Q: The target is large ribosomal subunit protein eL18: MKRTGSTNSHLRKLISLLKKQERPLWHAVAEELEGPSRKRPHVNLYKIDKYTNDGDIVVVPGKVLGIGKLSHKVTVIALDFSASALNKIRKSGSNALPLTEGINAINKGATVRLMKG

The starting antibody Fv is: VH: EVQLVQSGAEVKKPGASVKVSCKASGYNVLIYGMHWVRQAPGQGLEWIGGIYLLFDEIKYRQKFQGRVTMTADTSTSTVYMELSSLRSEDTAVYYCARTTAYFLFSPSDTGFGVWGQGTLVTVSS VL: DVQVTQSPSSLSASVGDRVTITCRSSQSLLDSYGLNALSWYLHKPGKAPQLLIYEADNRASGVPDRFSGSGSGTDFTLTISSLQPEDFATYYCMQGYDDPLTFGQGTKVEIK

Backbone model:
Amino acid sequence: MKRTGSTNSHLRKLISLLKKQERPLWHAVAEELEGPSRKRPHVNLYKIDKYTNDGDIVVVPGKVLGIGKLSHKVTVIALDFSASALNKIRKSGSNALPLTEGINAINKGATVRLMKG
Amino acid sequence: EVQLVQSGAEVKKPGASVKVSCKASGYNVLIYGMHWVRQAPGQGLEWIGGIYLLFDEIKYRQKFQGRVTMTADTSTSTVYMELSSLRSEDTAVYYCARTTAYFLFSPSDTGFGVWGQGTLVTVSS
Amino acid sequence: DVQVTQSPSSLSASVGDRVTITCRSSQSLLDSYGLNALSWYLHKPGKAPQLLIYEADNRASGVPDRFSGSGSGTDFTLTISSLQPEDFATYYCMQGYDDPLTFGQGTKVEIK
């Protein structure tokens, strides 16, 4: 379904939703997203691979980029993904999720890593 | 655990309206798209429209524009589809369906991962 | 409107057979994210449709690995590697690339 609202409007509504969550993680993500778009993290797969173990969950309050590969299975939750990153994550057997689905998918008490770079 | 439960079957006369409900449980109804799809007897599946509550976005298939209204009550996690000026060709099973992943910047829908049980609407004179 | 056309419209098969269903789109379904906006559904009378495959080749959660999807752009295939008794149903493809969202006309898989 094609969306007619502006990206900035949709982002503000996402930020408001994140601020209403119980976990401090989502409040930290909301703070990052409120900042200038040029300051949001861009994180390549090789960094995610380096700083994660099999079965980990990582949240990027920015864009995941496609340089590198994942050598183990992780769940990557981000604001945005490059086409290359999304394809590589899924082909490695890992999961790529939007922030909205990350709110639903993460159980209370699950260990989650916030990555900013 | 994610479920969509629809209201029961309806029998209507031509020119009337029908309002079908879809109650969501097991997830936050704001963060996924909700779509309506129908199947008339002997026919395939036909998309009617969709609603994305978080973004205040609603889209209808053009042939239904002016006859269909989609609304929601977030306090009860319920989405409604109302079809007016009913005709015999509107006789169908009406389904609500939730999207899979929804990427904020993606231009495409990825699919319908969870479906309601369907609501038979019969329009007869 | 983007149209998707399935082939065949029906087929007869036995348990254990390999079944192939095709879906052809009137325009490319490959989006700017490099994803094919094409999904496959199983539908039995009196039951809700069930998602099998999304984004052309990703198996939905809980779907057996005998179901696989392939293809890109305009031509897509659903394959059932070894048909089981519960697989006799009608199968639909759907494009999610552009409004209105559209389904194929369906492929009925029947017992031989």

A: All structures and effects discussed here are a model's predictions, unverified by measurement.

Q: Numbering each chain sequentially, is heavy-chain Y52K expected to increase affinity?

A: No; a large decrease is expected. In CDR-H2, Tyr52 rests against the target's Met1, whereas the lysine candidate has no reliable placement. Methionine probably suits an aromatic neighbour better than a charged one.

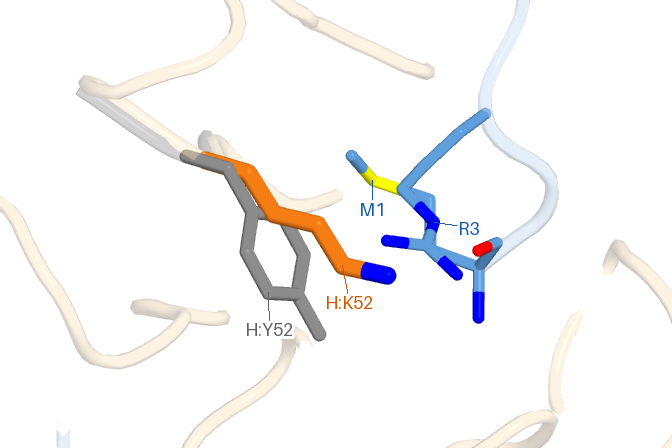
Heavy-chain Y52K overlaid on the reference pose, with the old side chain gray, the new one orange and target Met1 and Arg3 blue. Here and below, any dashes link polar atoms that lie close in one sampled model; only those that persist from model to model count as bonds in the text.

Q: Is the light-chain D99F candidate a stronger binder?

A: No, it is predicted to be much weaker. Asp99 in CDR-L3 touches target Met1 and Lys2 and hydrogen-bonds to the Lys2 backbone. Phenylalanine's side chain cannot make that bond, which may be partly why no convincing complex emerges.

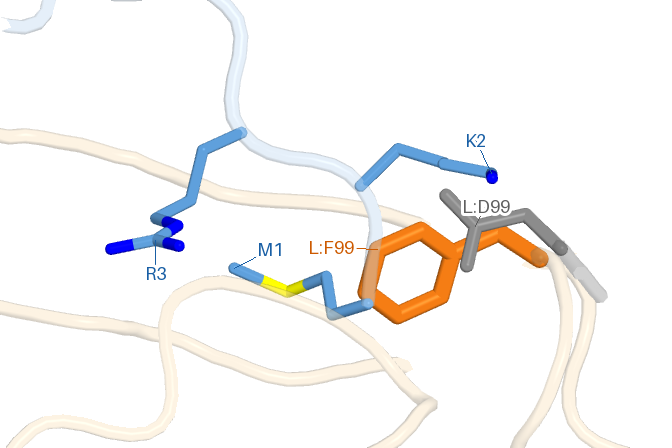
Light-chain D99F overlaid on the reference pose, beside target Met1, Lys2 and Arg3.

Q: Is heavy-chain E57H a gain or a loss for binding?

A: A large predicted loss. Glu57 in CDR-H2 lies against target Arg3 and Thr4 and hydrogen-bonds to Thr4, Gly5 and His10. Histidine leaves the pose uncertain, probably because it cannot reproduce the carboxylate's network.

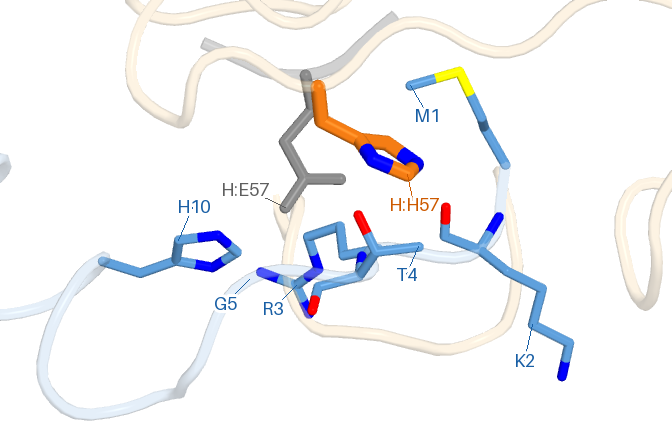
Heavy-chain E57H overlaid on the reference pose, near target Arg3, Thr4, Gly5 and His10.

Q: How does light-chain D99V affect the bound state?

A: The model has it destabilised. Valine keeps the contact with target Met1 but gives up Lys2, backbone bond included, and new contacts from light-chain Tyr33 and Gly96 do not compensate. Both replacements suggest that aspartate's polar group matters here.

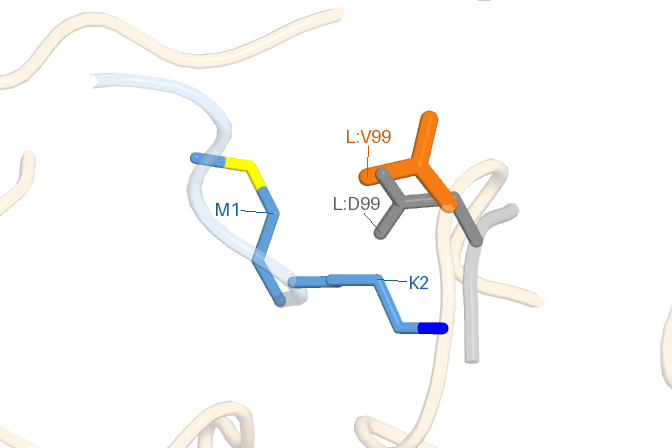
Light-chain D99V beside target Met1 and Lys2.

Q: Should light-chain L101N raise affinity?

A: Yes, an increase is expected, and this candidate replaces the starting design as the reference. Leu101 in CDR-L3 only grazes target Met1, while asparagine hydrogen-bonds to its backbone, plausibly anchoring the end of the chain. Heavy-chain Tyr52 and Phe55 also gain contact with target Arg3, though heavy-chain Tyr102 loses its bond there.

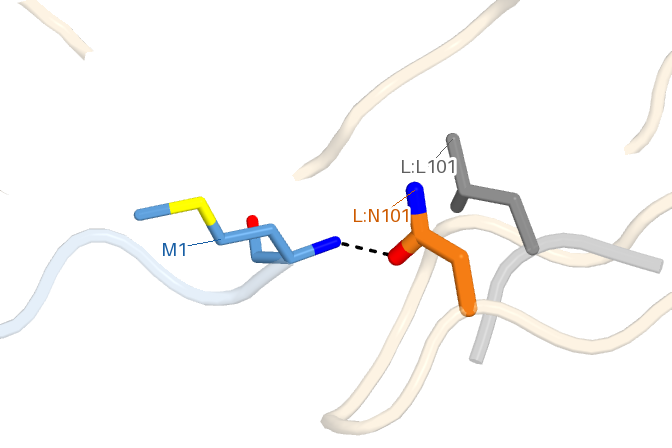
Light-chain L101N beside target Met1.

Q: Does heavy-chain G50V make a stronger binder?

A: No, a far weaker one is predicted. Gly50 in CDR-H2 just brushes target Met1. Valine makes no lasting contact, and heavy-chain His35 and Tyr52 both lose Met1, suggesting that the added bulk crowds the methionine out.

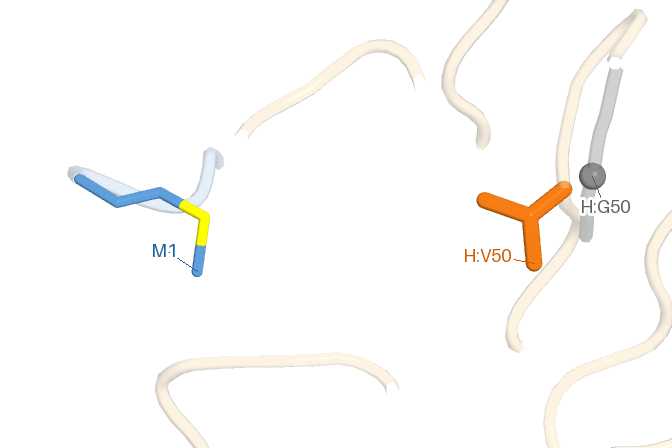
Heavy-chain G50V with target Met1.

Q: Would you call heavy-chain L54R a gain or a loss?

A: A large loss, as modelled. Leu54 in CDR-H2 sits against Lys13 and Leu17 on a target helix. Arginine yields no dependable pose, perhaps because it brings positive charge to a hydrophobic contact beside a lysine.

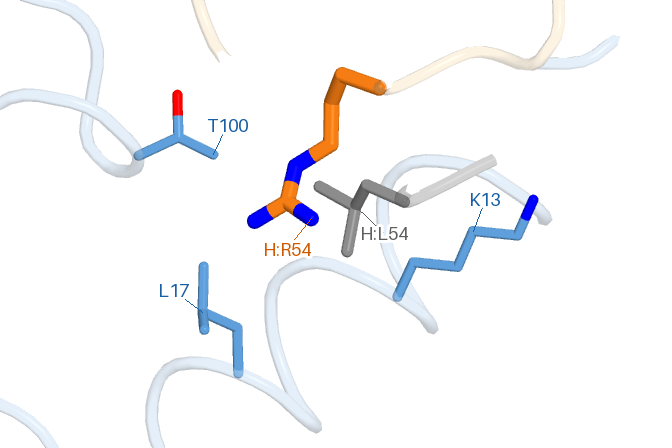
Heavy-chain L54R with target Lys13, Leu17 and Thr100.

Q: What is the impact of heavy-chain D109Y on the bound state?

A: It is predicted to be strongly destabilised. Asp109 in CDR-H3 touches target Met1, bonds to its backbone and forms a salt bridge with Arg3. Tyrosine holds no steady contact. Other residues in the loop pick up hydrogen bonds to Arg3, but these apparently cannot replace the carboxylate.

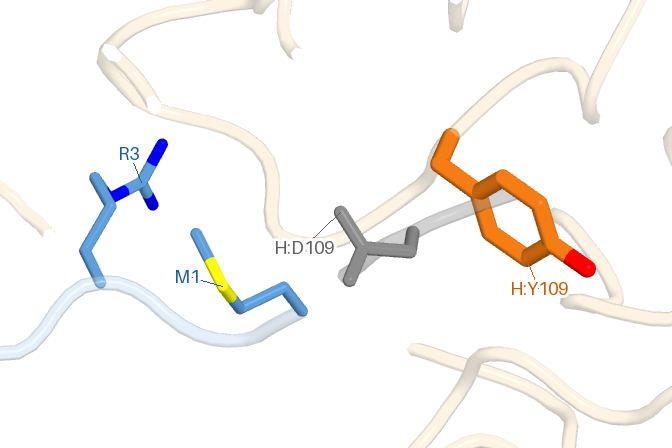
Heavy-chain D109Y with target Met1 and Arg3.

Q: Is heavy-chain A101K expected to improve affinity?

A: No; a decrease is expected. Ala101 in CDR-H3 rests on target Pro98. Lysine instead reaches the Ala96 backbone and Glu101, while heavy-chain His35 and Tyr52 let go of target Met1. The long side chain may shift the fit elsewhere.

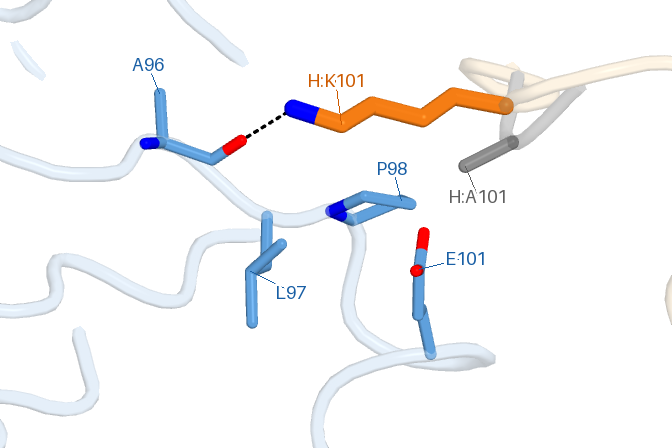
Heavy-chain A101K with target Ala96, Pro98 and Glu101.

Q: Does the heavy-chain L104Y candidate bind more strongly?

A: No, its computed binding is weaker. Leu104 in CDR-H3 meets the target's helical His10, Leu11 and Leu14. Tyrosine keeps these and adds Leu79, but light-chain Asp99 loses its packing against target Met1 and Lys2. The larger ring may fit locally at the expense of that grip.

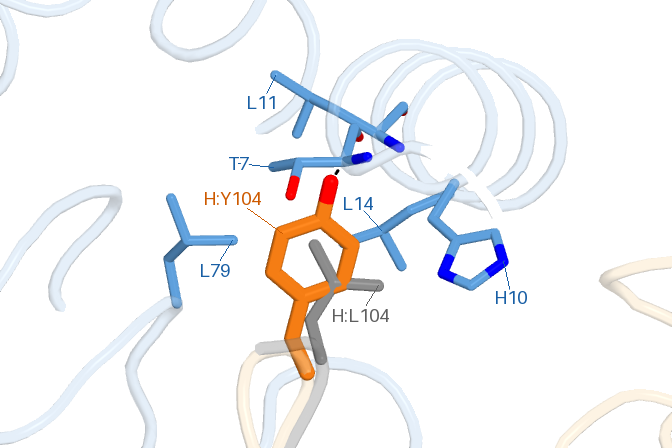
Heavy-chain L104Y among target His10, Leu11, Leu14 and Leu79.

Q: In your view, is light-chain L35A a gain or a loss?

A: The prediction is a large loss. Leu35 in CDR-L1 leans on target Leu86, and with alanine no clear binding mode appears. The shorter side chain may remove hydrophobic contact or support for nearby loops.

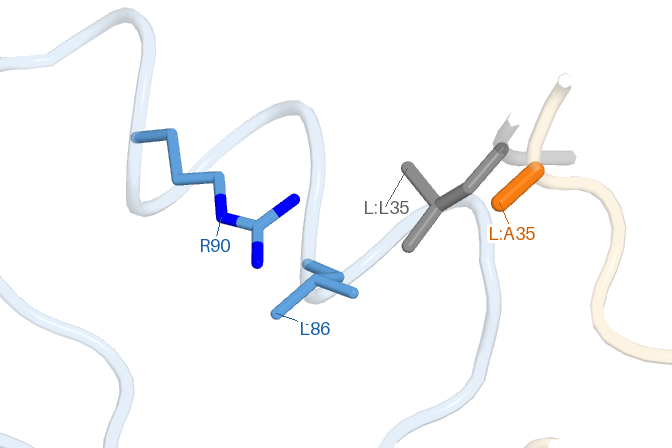
Light-chain L35A with target Leu86 and Arg90.

Q: How would you characterise the bound state with heavy-chain F105R?

A: Greatly destabilised, in the model. Phe105 in CDR-H3 covers target Thr7, Leu79 and Asp80. Arginine could in principle pair with Asp80, yet it gives no trustworthy pose, so the ring's packing seems to matter more.

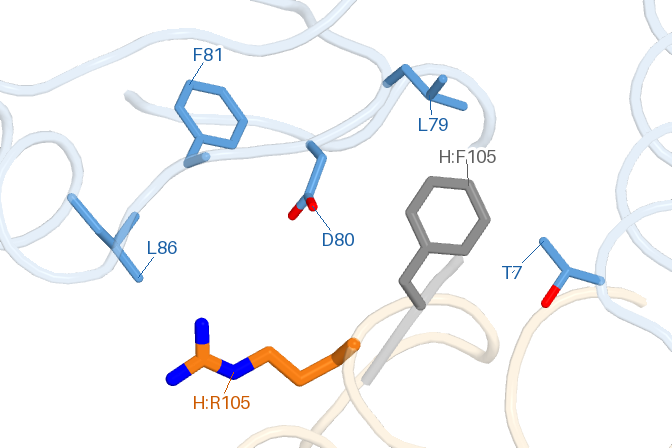
Heavy-chain F105R with target Thr7, Leu79 and Asp80.

Q: Is higher affinity expected from light-chain N58R?

A: Yes, an increase is expected, making this the new reference. Asn58 in CDR-L2 scarcely reaches target Arg90, whereas arginine lies against it despite their like charges. Light-chain Tyr33 and Gly96 gain bonds to the target backbone, while light-chain Leu35 loses target Leu86. These mixed contacts do not clearly explain the result.

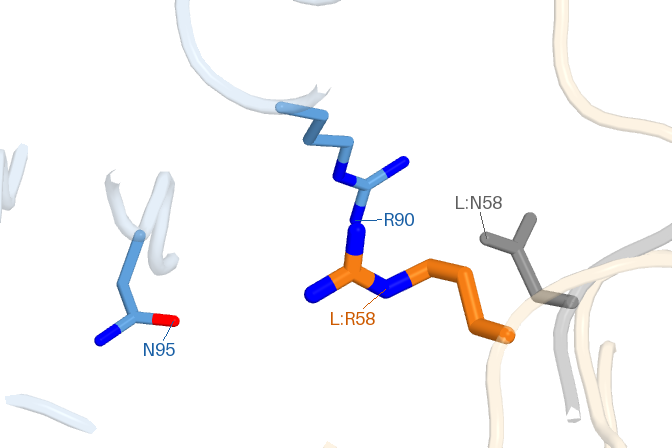
Light-chain N58R with target Arg90 and Asn95.

Q: Is the heavy-chain P107D candidate a stronger binder?

A: Yes, it is predicted to be stronger and becomes the reference. Pro107 in CDR-H3 makes a backbone hydrogen bond with target Arg3. Aspartate instead settles against Lys2 in a salt bridge, probably helping by complementing this basic stretch of the target.

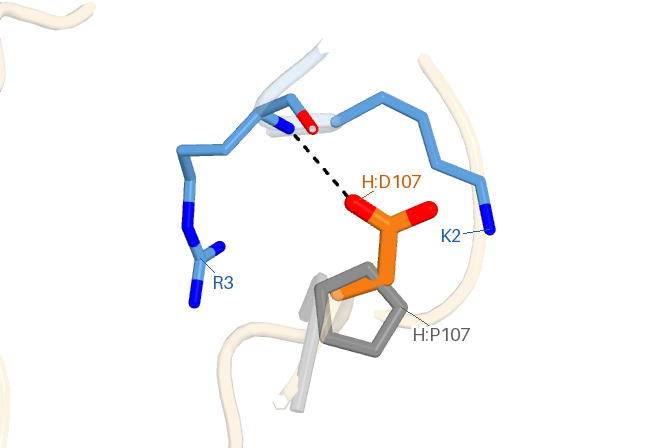
Heavy-chain P107D with target Lys2 and Arg3.

Q: Does heavy-chain A101L look like a gain or a loss?

A: A predicted loss. Ala101 now touches target Pro98 and Glu101. Leucine adds Leu97, but heavy-chain Leu104 loses target Leu11. As with lysine, extra bulk here seems to disturb contacts elsewhere.

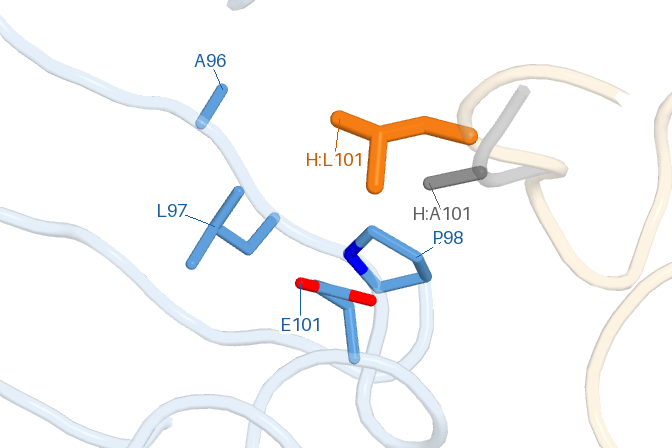
Heavy-chain A101L with target Leu97, Pro98 and Glu101.

Q: Which design comes out best overall?

A: The one carrying light-chain L101N and N58R and heavy-chain P107D. Its interface is confidently modelled, and its predicted binding is far better than at the start: VH: EVQLVQSGAEVKKPGASVKVSCKASGYNVLIYGMHWVRQAPGQGLEWIGGIYLLFDEIKYRQKFQGRVTMTADTSTSTVYMELSSLRSEDTAVYYCARTTAYFLFSDSDTGFGVWGQGTLVTVSS VL: DVQVTQSPSSLSASVGDRVTITCRSSQSLLDSYGLNALSWYLHKPGKAPQLLIYEADRRASGVPDRFSGSGSGTDFTLTISSLQPEDFATYYCMQGYDDPNTFGQGTKVEIK

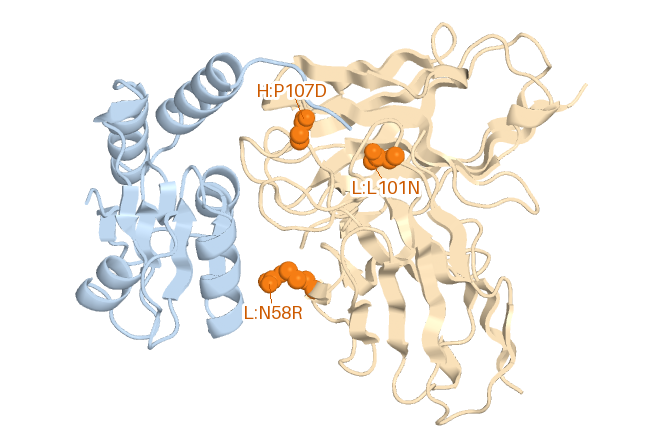
The whole final complex, with the target pale blue, the binder pale orange and the changed side chains as orange spheres.

Q: What does this target want from a binder?

A: The predictions favour polar and acidic partners for the target's Met1, Lys2 and Arg3: light-chain Asp99 and Asn101 and heavy-chain Asp107 and Asp109, with heavy-chain Glu57 bonding just beyond them. Met1's side chain appears to need an aromatic neighbour, heavy-chain Tyr52, and the room left by heavy-chain Gly50.

On the target's folded body, they favour hydrophobic side chains at heavy-chain Leu54, Leu104 and Phe105 and light-chain Leu35, with a small one at heavy-chain Ala101. Light-chain Arg58 is also favoured, for unclear reasons.

They argue against removing the acids that hold the target's N-terminal loop, putting positive charge into hydrophobic contacts, and enlarging side chains that already fit, since contact gained locally can cost contact elsewhere.